# Editing an antibody Fv against a Chromobacterium ABM domain

A tryptophan on one of the target's helices was the landmark of this site, offering a broad aromatic surface to an approaching antibody. The target was an ABM domain-containing protein from Chromobacterium, and the sequence used may be just one domain of it.

Target sequence: MIVEIVRLRVKPGLSQAFETAWAEASARYLRRQPGYQAHKLGRQLETERDYLLAVQWDSLDAHRAFMDHADFQPFAQSFWHFFDGEPDLIHFQPNPAL

Starting Fv, heavy and light variable domains: VH: QVQLVQSGAEVKKPGSSVKVSCKASGGNFSNAYISWVRQAPGQGLEWMGSILVILDKINYAQKFQGRVTITADESTSTAYMELSSLRSEDTAVYYCARTFFFVLRHWGQGTLVTVSS VL: DIQMTQSPSSVSASVGDRVTITCRASQGINLYVNWYQQKPGKAPKLLIYASSILQSGVPSRFSGSGSGTDFTLTISSLQPEDFATYYCQQYYGGWTFGQGTKVEIK

A model of the two together, with the target as the first chain:
Amino acid sequence: MIVEIVRLRVKPGLSQAFETAWAEASARYLRRQPGYQAHKLGRQLETERDYLLAVQWDSLDAHRAFMDHADFQPFAQSFWHFFDGEPDLIHFQPNPAL
Amino acid sequence: QVQLVQSGAEVKKPGSSVKVSCKASGGNFSNAYISWVRQAPGQGLEWMGSILVILDKINYAQKFQGRVTITADESTSTAYMELSSLRSEDTAVYYCARTFFFVLRHWGQGTLVTVSS
Amino acid sequence: DIQMTQSPSSVSASVGDRVTITCRASQGINLYVNWYQQKPGKAPKLLIYASSILQSGVPSRFSGSGSGTDFTLTISSLQPEDFATYYCQQYYGGWTFGQGTKVEIK
Repeated sequence: MIVEIVRLRVKPGLSQAFETAWAEASARYLRRQPGYQAHKLGRQLETERDYLLAVQWDSLDAHRAFMDHADFQPFAQSFWHFFDGEPDLIHFQPNPAL
Repeated sequence: QVQLVQSGAEVKKPGSSVKVSCKASGGNFSNAYISWVRQAPGQGLEWMGSILVILDKINYAQKFQGRVTITADESTSTAYMELSSLRSEDTAVYYCARTFFFVLRHWGQGTLVTVSS
Repeated sequence: DIQMTQSPSSVSASVGDRVTITCRASQGINLYVNWYQQKPGKAPKLLIYASSILQSGVPSRFSGSGSGTDFTLTISSLQPEDFATYYCQQYYGGWTFGQGTKVEIK
């Protein structure tokens, strides 16, 4: 099990439109993917347009497979145009002992 | 500020290989999605393949499958494209570009590869 | 592969003219088209993405439209610096470019 963490920023004035598009796209495409476990999207309290996304996957290969899946294109197309700059992406291996 | 600086021009014989480098600066290289596009003299643009560095996820255009190898080295922030079994029709300017989702936003200066006997 | 057919192959126009370039996909590709400008000896430069969204820093005289199979790039009032070759690019399945349209200042 791994956690994908994405930091992203949306264009000024478009945060609500982004959240609406994300809610629909995640429900339609992301939540149905093999190896998907959970996700959370949160808006940064200090700003109006910065977000943290956490996605829990069975494995890194599950995340790779989503990017090859037919759903990836319509998923990403639902919201990528809201972004102001490139998102920052990392993956964690959780350690239960910590 | 994303910048991509490519290796210099090369002259190659048919049947040999060429490896073009693309050194990135600005932005986070681990998150880089680097695409390779070539342009033969007087011709249009042709996508060869792409790599998403953090996932080591590589996609090749069908035309180049089996002849092209795309890699990245995080320690040097450098992507590479190697094309083997060169023919005269492989003479082209080879570009790397940093992709933002589906657009080739920042381009390298291009590398001329000339294949002649 | 999805073929992208541009027309015209070239156009000769005067400063101030309206220039229209079209791109036709061999199948429906939704809005999944970008437009690039390339000047001689230079790398291409992104102008428009997702059919109609103007890239930051691109002059507003450039616009794009279309969906499905037929797409248009328009320069509303041609300027001397707009002399270049223009390419459409689809990203619906694989990535393919149109063959280019050369815009020459008369």

All structures and binding changes described here came from computation, and none was confirmed by measurement. Residues are numbered sequentially along each chain, not by an antibody numbering scheme. Antibody residues are marked heavy or light.

In the starting model, heavy CDR-H3 lay against the tryptophan, target Trp80, and the loop following it. Heavy CDR-H1 and CDR-H2 reached a strand around target Leu89 and a helix around target Met67, while the light chain met target Gln73, Gln77 and His81. Each mutant was built on the best design so far, the current lead, and compared with it.

## Heavy Lys57Ser and Phe100Asn

The first mutant combined heavy Lys57Ser and Phe100Asn. Heavy Lys57, in CDR-H2, had rested on target Met67 and formed a salt bridge with target Asp68. Heavy Phe100, in CDR-H3, had covered target Trp80, Phe83, Gly85, Glu86 and Pro87.

The model said that the pair greatly weakened the interface, and it could not place the mutant reliably. Losing either a charge pair or a large nonpolar surface could have been responsible. The starting design remained the lead.

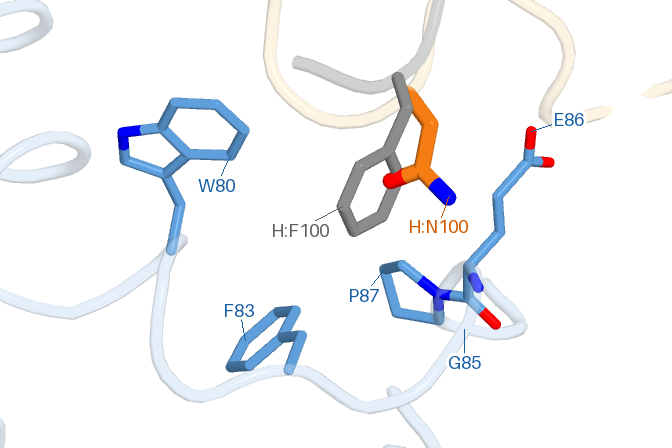
Heavy Phe100Asn is laid onto the earlier design's pose near target Trp80, Phe83 and Pro87, with the old side chain gray, the new one orange and target residues blue. Only one of the repeated predictions is pictured each time, with dashes for its possible hydrogen bonds; the text counts only contacts that most of the models share.

## Heavy Ile54Trp and Phe101Trp

Heavy Ile54Trp and Phe101Trp enlarged two hydrophobic residues. Heavy Ile54, in CDR-H2, had touched target Leu89, and heavy Phe101, in CDR-H3, had sat among target Ala76, Trp80, Phe83 and Pro87.

This mutant was expected to bind much more weakly than the current lead and was dropped. No trustworthy pose emerged. An indole may have been too bulky at one or both positions.

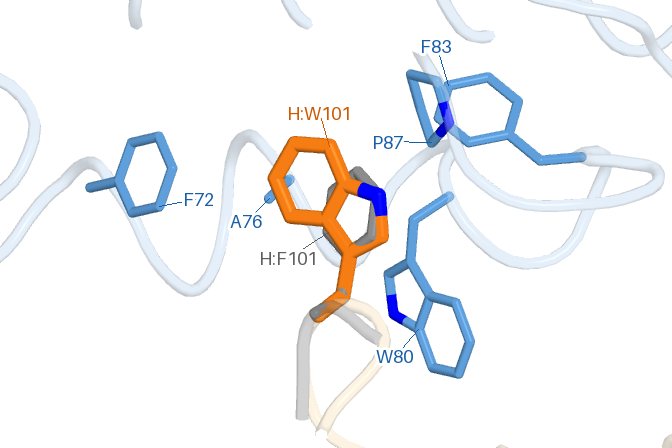
Heavy Phe101Trp is shown with target Phe72, Ala76, Trp80, Phe83 and Pro87.

## Heavy Phe101Leu

Heavy Phe101Leu, made alone, put a smaller aliphatic side chain where the ring had met target Ala76, Trp80, Phe83 and Pro87.

The Fv carrying it fell far short of the current lead in predicted binding and was not kept. The leucine reached only target Trp80, and heavy Arg98 stopped packing against target Glu86. Hydrophobicity alone was apparently insufficient: this hollow seemed to need the reach and flat shape of a phenyl ring.

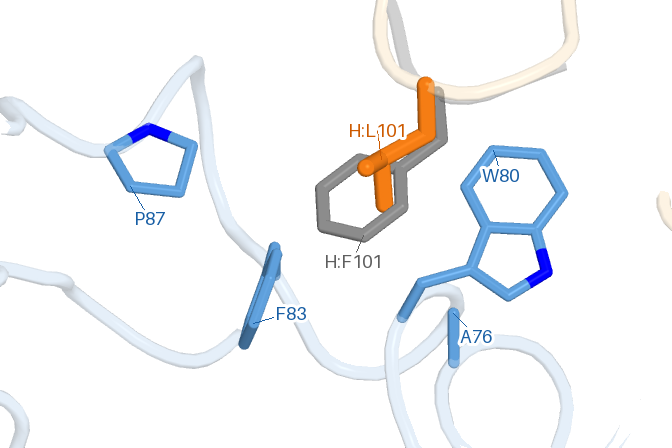
Heavy Phe101Leu is shown with target Ala76, Trp80, Phe83 and Pro87.

## Heavy Asn31Met and Phe100Leu

Heavy Asn31Met was paired with heavy Phe100Leu. Heavy Asn31, in CDR-H1, had lain against target Asp88 and Leu89 and hydrogen-bonded to the latter's backbone. Heavy Phe100 had spanned target Trp80 and the adjoining loop.

The edits were predicted to disfavor complex formation strongly, so the lead stood. The binding geometry was uncertain. Methionine lacks the amide that suits an exposed strand backbone, and leucine covers less area than phenylalanine, so either could have contributed.

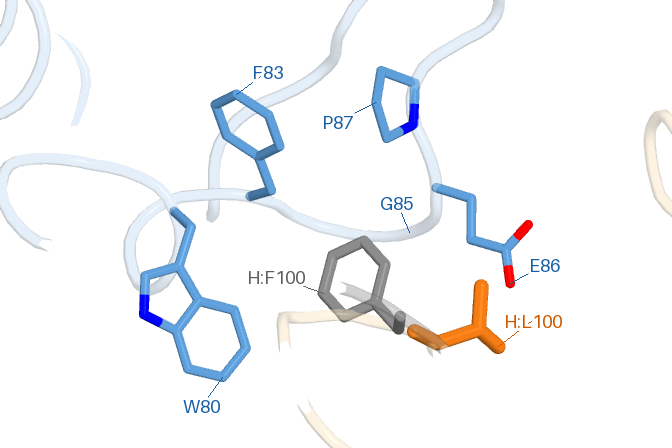
Heavy Phe100Leu is laid onto the earlier design's pose beside target Trp80, Phe83, Glu86 and Pro87.

## Light Tyr32Phe and Tyr91Phe

Light Tyr32Phe and Tyr91Phe each removed a hydroxyl. Light Tyr32, in CDR-L1, had contacted target Gln73 and Gln77. Light Tyr91, in CDR-L3, had leaned on target Gln77 and made a backbone hydrogen bond to target Gln73.

Against the target, this mutant performed far worse in the prediction than the current lead and was set aside without a dependable pose. The earlier contacts did not explain this, since phenylalanine keeps both ring and backbone. Perhaps a hydroxyl suited the polar surroundings or supported the loops.

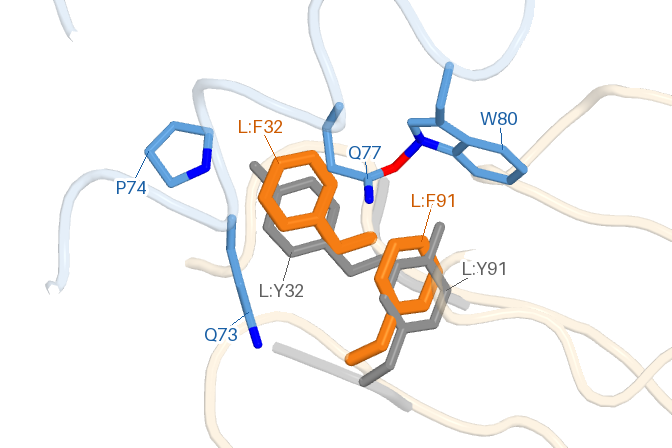
Light Tyr32Phe and Tyr91Phe are shown with target Gln73, Pro74, Gln77 and Trp80.

## Heavy Phe102Leu and light Ile53Phe

Heavy Phe102Leu removed a CDR-H3 ring that had touched target Phe72, Gln73, Ala76 and Trp80. Light Ile53Phe added a ring in CDR-L2, where isoleucine had met target His81.

According to the model, the combination severely weakened the interface, and the lead was unchanged. The complex could not be modelled with confidence. Lost aromatic packing along the helix or crowding at target His81 were both plausible causes.

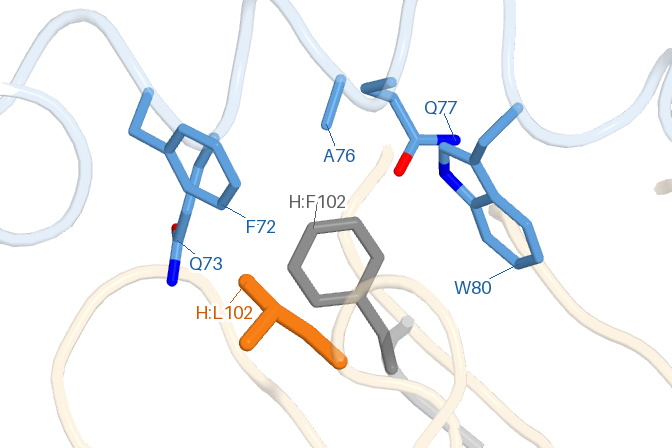
Heavy Phe102Leu is shown with target Phe72, Gln73, Ala76, Gln77 and Trp80.

## Heavy Thr99Gln and Arg105Leu

Heavy Thr99Gln and Arg105Leu flanked the hydrophobic stretch of CDR-H3. Heavy Thr99 had only grazed target Glu86, and heavy Arg105 had made no lasting contact with the target.

Stronger binding than the current lead was predicted, and this mutant became the new lead. Neither new residue touched the target consistently, so contacts did not account for the gain. One or both may have influenced how the loop presented its phenylalanines.

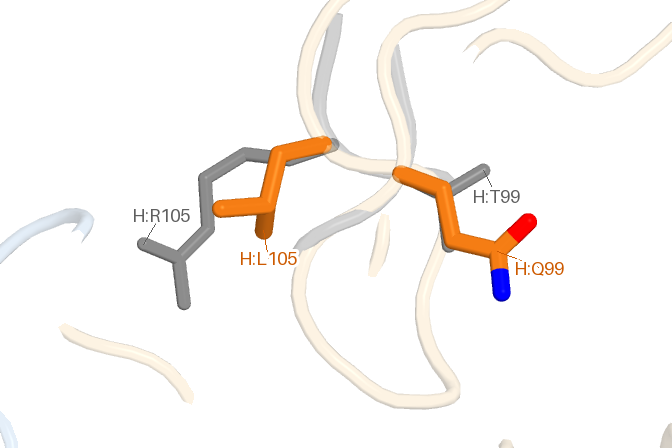
Heavy Thr99Gln and Arg105Leu are shown, with no target residue near enough to draw.

## Heavy Asn31Ser and Lys57Gln

Heavy Asn31Ser shortened the residue that had hydrogen-bonded to the backbone of target Leu89. Heavy Lys57Gln neutralized the one that had touched target Met67 and paired with target Asp68.

With both edits, the Fv underperformed the current lead by a wide margin in modelled binding and was discarded. The serine still lay against target Asp88 and Leu89 but lost the hydrogen bond. The glutamine packed against target Arg64 and hydrogen-bonded to its backbone and to target Asp68, while heavy Leu52 lost touch with target Met67. These new bonds apparently could not make up for the combined losses, which included the salt bridge.

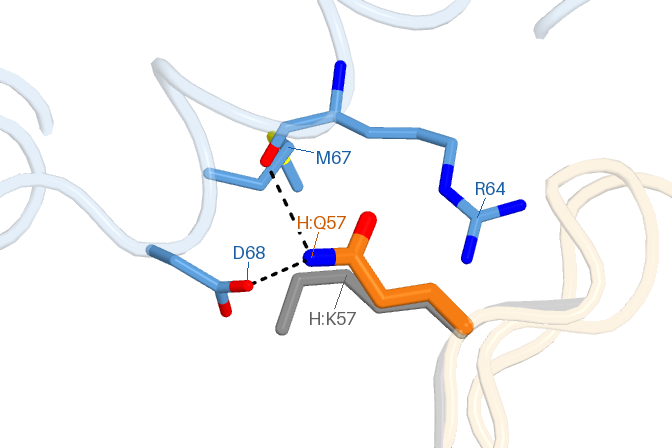
Heavy Lys57Gln is shown with target Arg64, Met67 and Asp68.

## Heavy Phe100Tyr and Val103Tyr

Heavy Phe100Tyr and Val103Tyr placed two tyrosines in CDR-H3. Heavy Phe100 had stretched from target Trp80 across Phe83 to Pro87, and heavy Val103 had touched only target Trp80.

Complex formation was likely much less favorable, the prediction indicated, and neither edit was retained. Heavy Tyr100 hydrogen-bonded to the backbone of target Gly85 and kept target Trp80 and Glu86, but lost Phe83 and Pro87. Heavy Tyr103 still met only target Trp80. The hydroxyl at heavy position 100 may have drawn the ring off its nonpolar seat, or the bulk at 103 may have crowded the site.

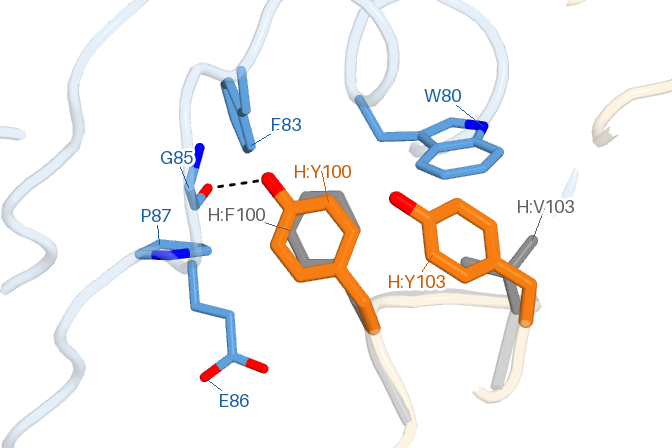
Heavy Phe100Tyr and Val103Tyr are shown with target Trp80, Phe83, Gly85, Glu86 and Pro87.

## Heavy Leu52Phe

Heavy Leu52Phe enlarged a CDR-H2 residue whose only partner had been target Met67.

Against the target, this mutant was computed to do better than the current lead and replaced it. The phenylalanine kept target Met67 and also reached target Leu89. It probably filled nonpolar space between helix and strand that leucine had left open, and as the only edit it could take the credit.

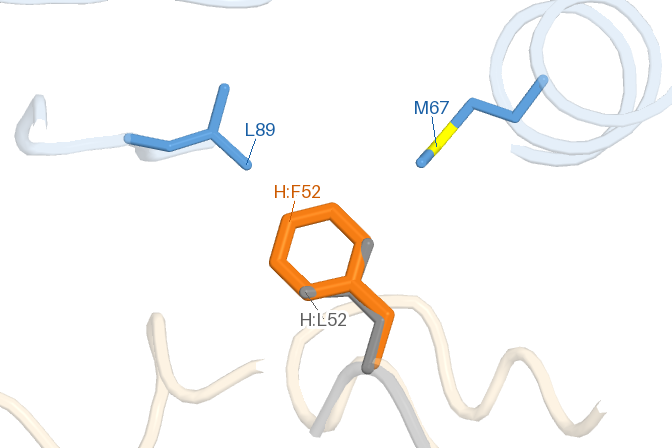
Heavy Leu52Phe is shown with target Met67 and Leu89.

## Light Ser51Ala

Light Ser51Ala removed a hydroxyl from a CDR-L2 residue that had no stable contact with the target.

The model left the interface about as strong as before, and the edit was not adopted. Alanine also stayed clear of the target, suggesting that the hydroxyl mattered little.

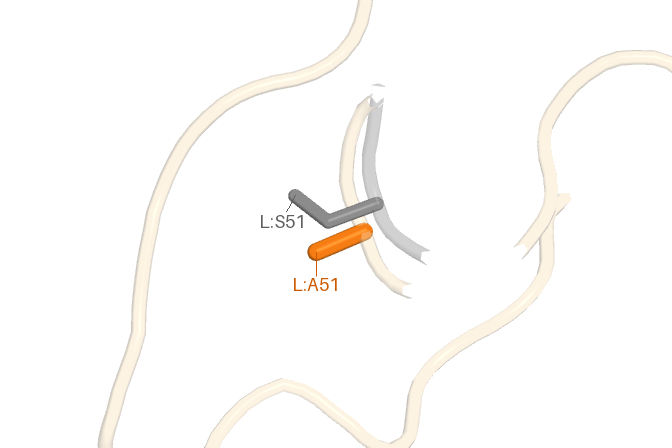
Light Ser51Ala is shown, with no target residue within drawing distance.

## Heavy Val103Ser and light Ser52Asp

Heavy Val103Ser put a smaller, polar residue where valine had touched target Trp80. Light Ser52Asp added a negative charge at a CDR-L2 position with no persistent target contact.

This mutant was expected to bind more strongly than the current lead, and both edits were carried forward. Heavy Ser103 still touched target Trp80, and light Asp52 remained off the target. Light Ala50 and Tyr91 gained packing against target Trp80, and the tyrosine also against target Gln77, while heavy Phe100 lost target Pro87. The smaller side chain may have let the light chain settle closer, although the aspartate's contribution could not be separated.

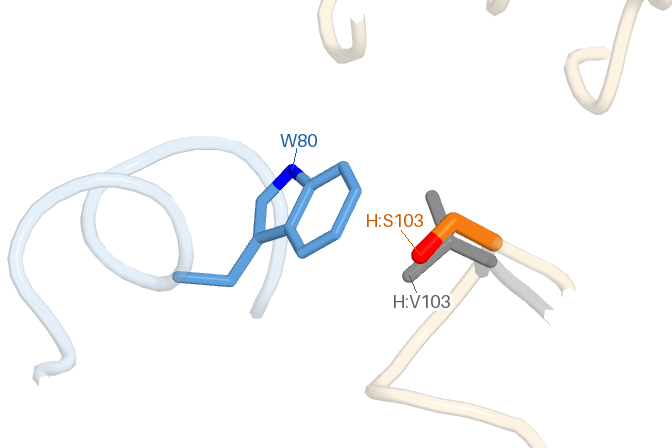
Heavy Val103Ser is shown with target Trp80.

## Light Ser51Ala beside light Asp52

Light Ser51Ala was tried again, now next to the new aspartate. The serine still had no regular partner on the target.

The resulting Fv roughly matched the current lead in predicted binding, so serine stayed. Alanine again formed no steady contact, consistent with a position outside the interface.

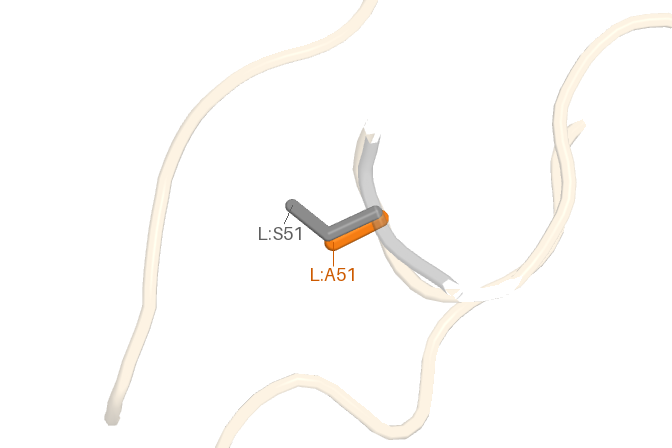
Light Ser51Ala is shown, with no target residue close enough to appear.

## Light Ser51Ala and Tyr92Ser

Light Ser51Ala, at that noncontacting position, was combined with light Tyr92Ser in CDR-L3. Light Tyr92 had made a backbone hydrogen bond to target Gln73.

The pair was predicted to leave complex formation essentially unaffected, and the lead was retained. Light Ala51 stayed off the target, and light Ser92 merely brushed target Gln73. The tyrosine ring and that bond presumably contributed little.

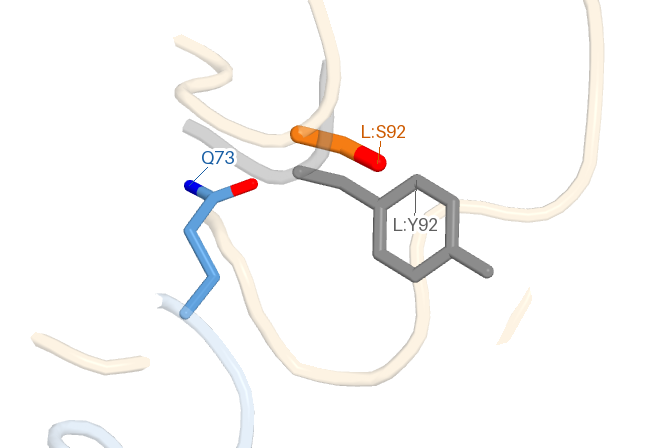
Light Tyr92Ser is shown with target Gln73.

## Heavy Leu55Pro and Asn59Arg

Heavy Leu55Pro and Asn59Arg both lay in CDR-H2. Heavy Leu55 had nestled against target Leu60, His63 and His91, with a backbone hydrogen bond to target Arg64. Heavy Asn59 had scarcely reached target Asp68.

Against the target, the mutant fared far worse in the calculation than the current lead and was rejected. It gave no credible pose. Proline may have distorted the loop and removed the leucine's packing, though the arginine could also have interfered.

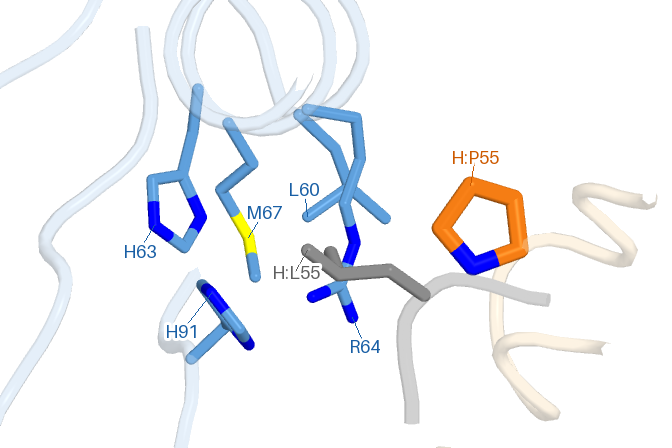
Heavy Leu55Pro is shown with target Leu60, His63, Arg64, Met67 and His91.

## The final design

The best design overall carried heavy Leu52Phe, Thr99Gln, Val103Ser and Arg105Leu, together with light Ser52Asp. It was predicted to bind far better than the starting Fv, with a confidently modelled interface.

Final sequence: VH: QVQLVQSGAEVKKPGSSVKVSCKASGGNFSNAYISWVRQAPGQGLEWMGSIFVILDKINYAQKFQGRVTITADESTSTAYMELSSLRSEDTAVYYCARQFFFSLLHWGQGTLVTVSS VL: DIQMTQSPSSVSASVGDRVTITCRASQGINLYVNWYQQKPGKAPKLLIYASDILQSGVPSRFSGSGSGTDFTLTISSLQPEDFATYYCQQYYGGWTFGQGTKVEIK

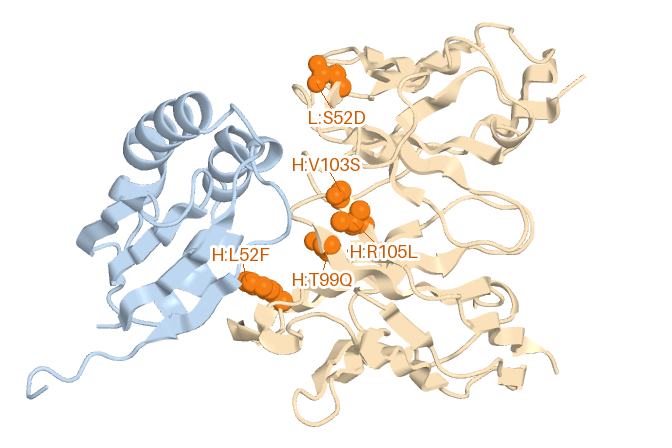
The whole final complex is shown with the target pale blue, the binder pale orange and side chains that differ from the start as orange spheres.

## What this target wanted

The predictions favored an aromatic core around target Trp80, supplied by phenylalanines at heavy positions 100, 101 and 102. The evidence was clearest at heavy 101, where leucine alone was very costly. The other two were changed only in pairs. Beside this core, a small serine at heavy 103, accompanied by light Asp52, was favored.

On the neighboring surface, the predictions favored heavy Phe52 bridging target Met67 and Leu89. They also supported keeping heavy Asn31 at the strand backbone, aliphatic residues at heavy 54 and 55, heavy Lys57 opposite target Asp68, and light Tyr32 and Tyr91 by the target's glutamines, all on the evidence of paired edits. Heavy Arg98 kept its salt bridge to target Glu86 but was never varied. Heavy Gln99 and Leu105 helped as a pair without steady contact, and light positions 51 and 92 tolerated the small residues tried.

The predictions disfavored mutants that shrank or enlarged the core rings, gave up the heavy Lys57 charge, stripped both hydroxyls from light Tyr32 and Tyr91, or put proline at heavy 55.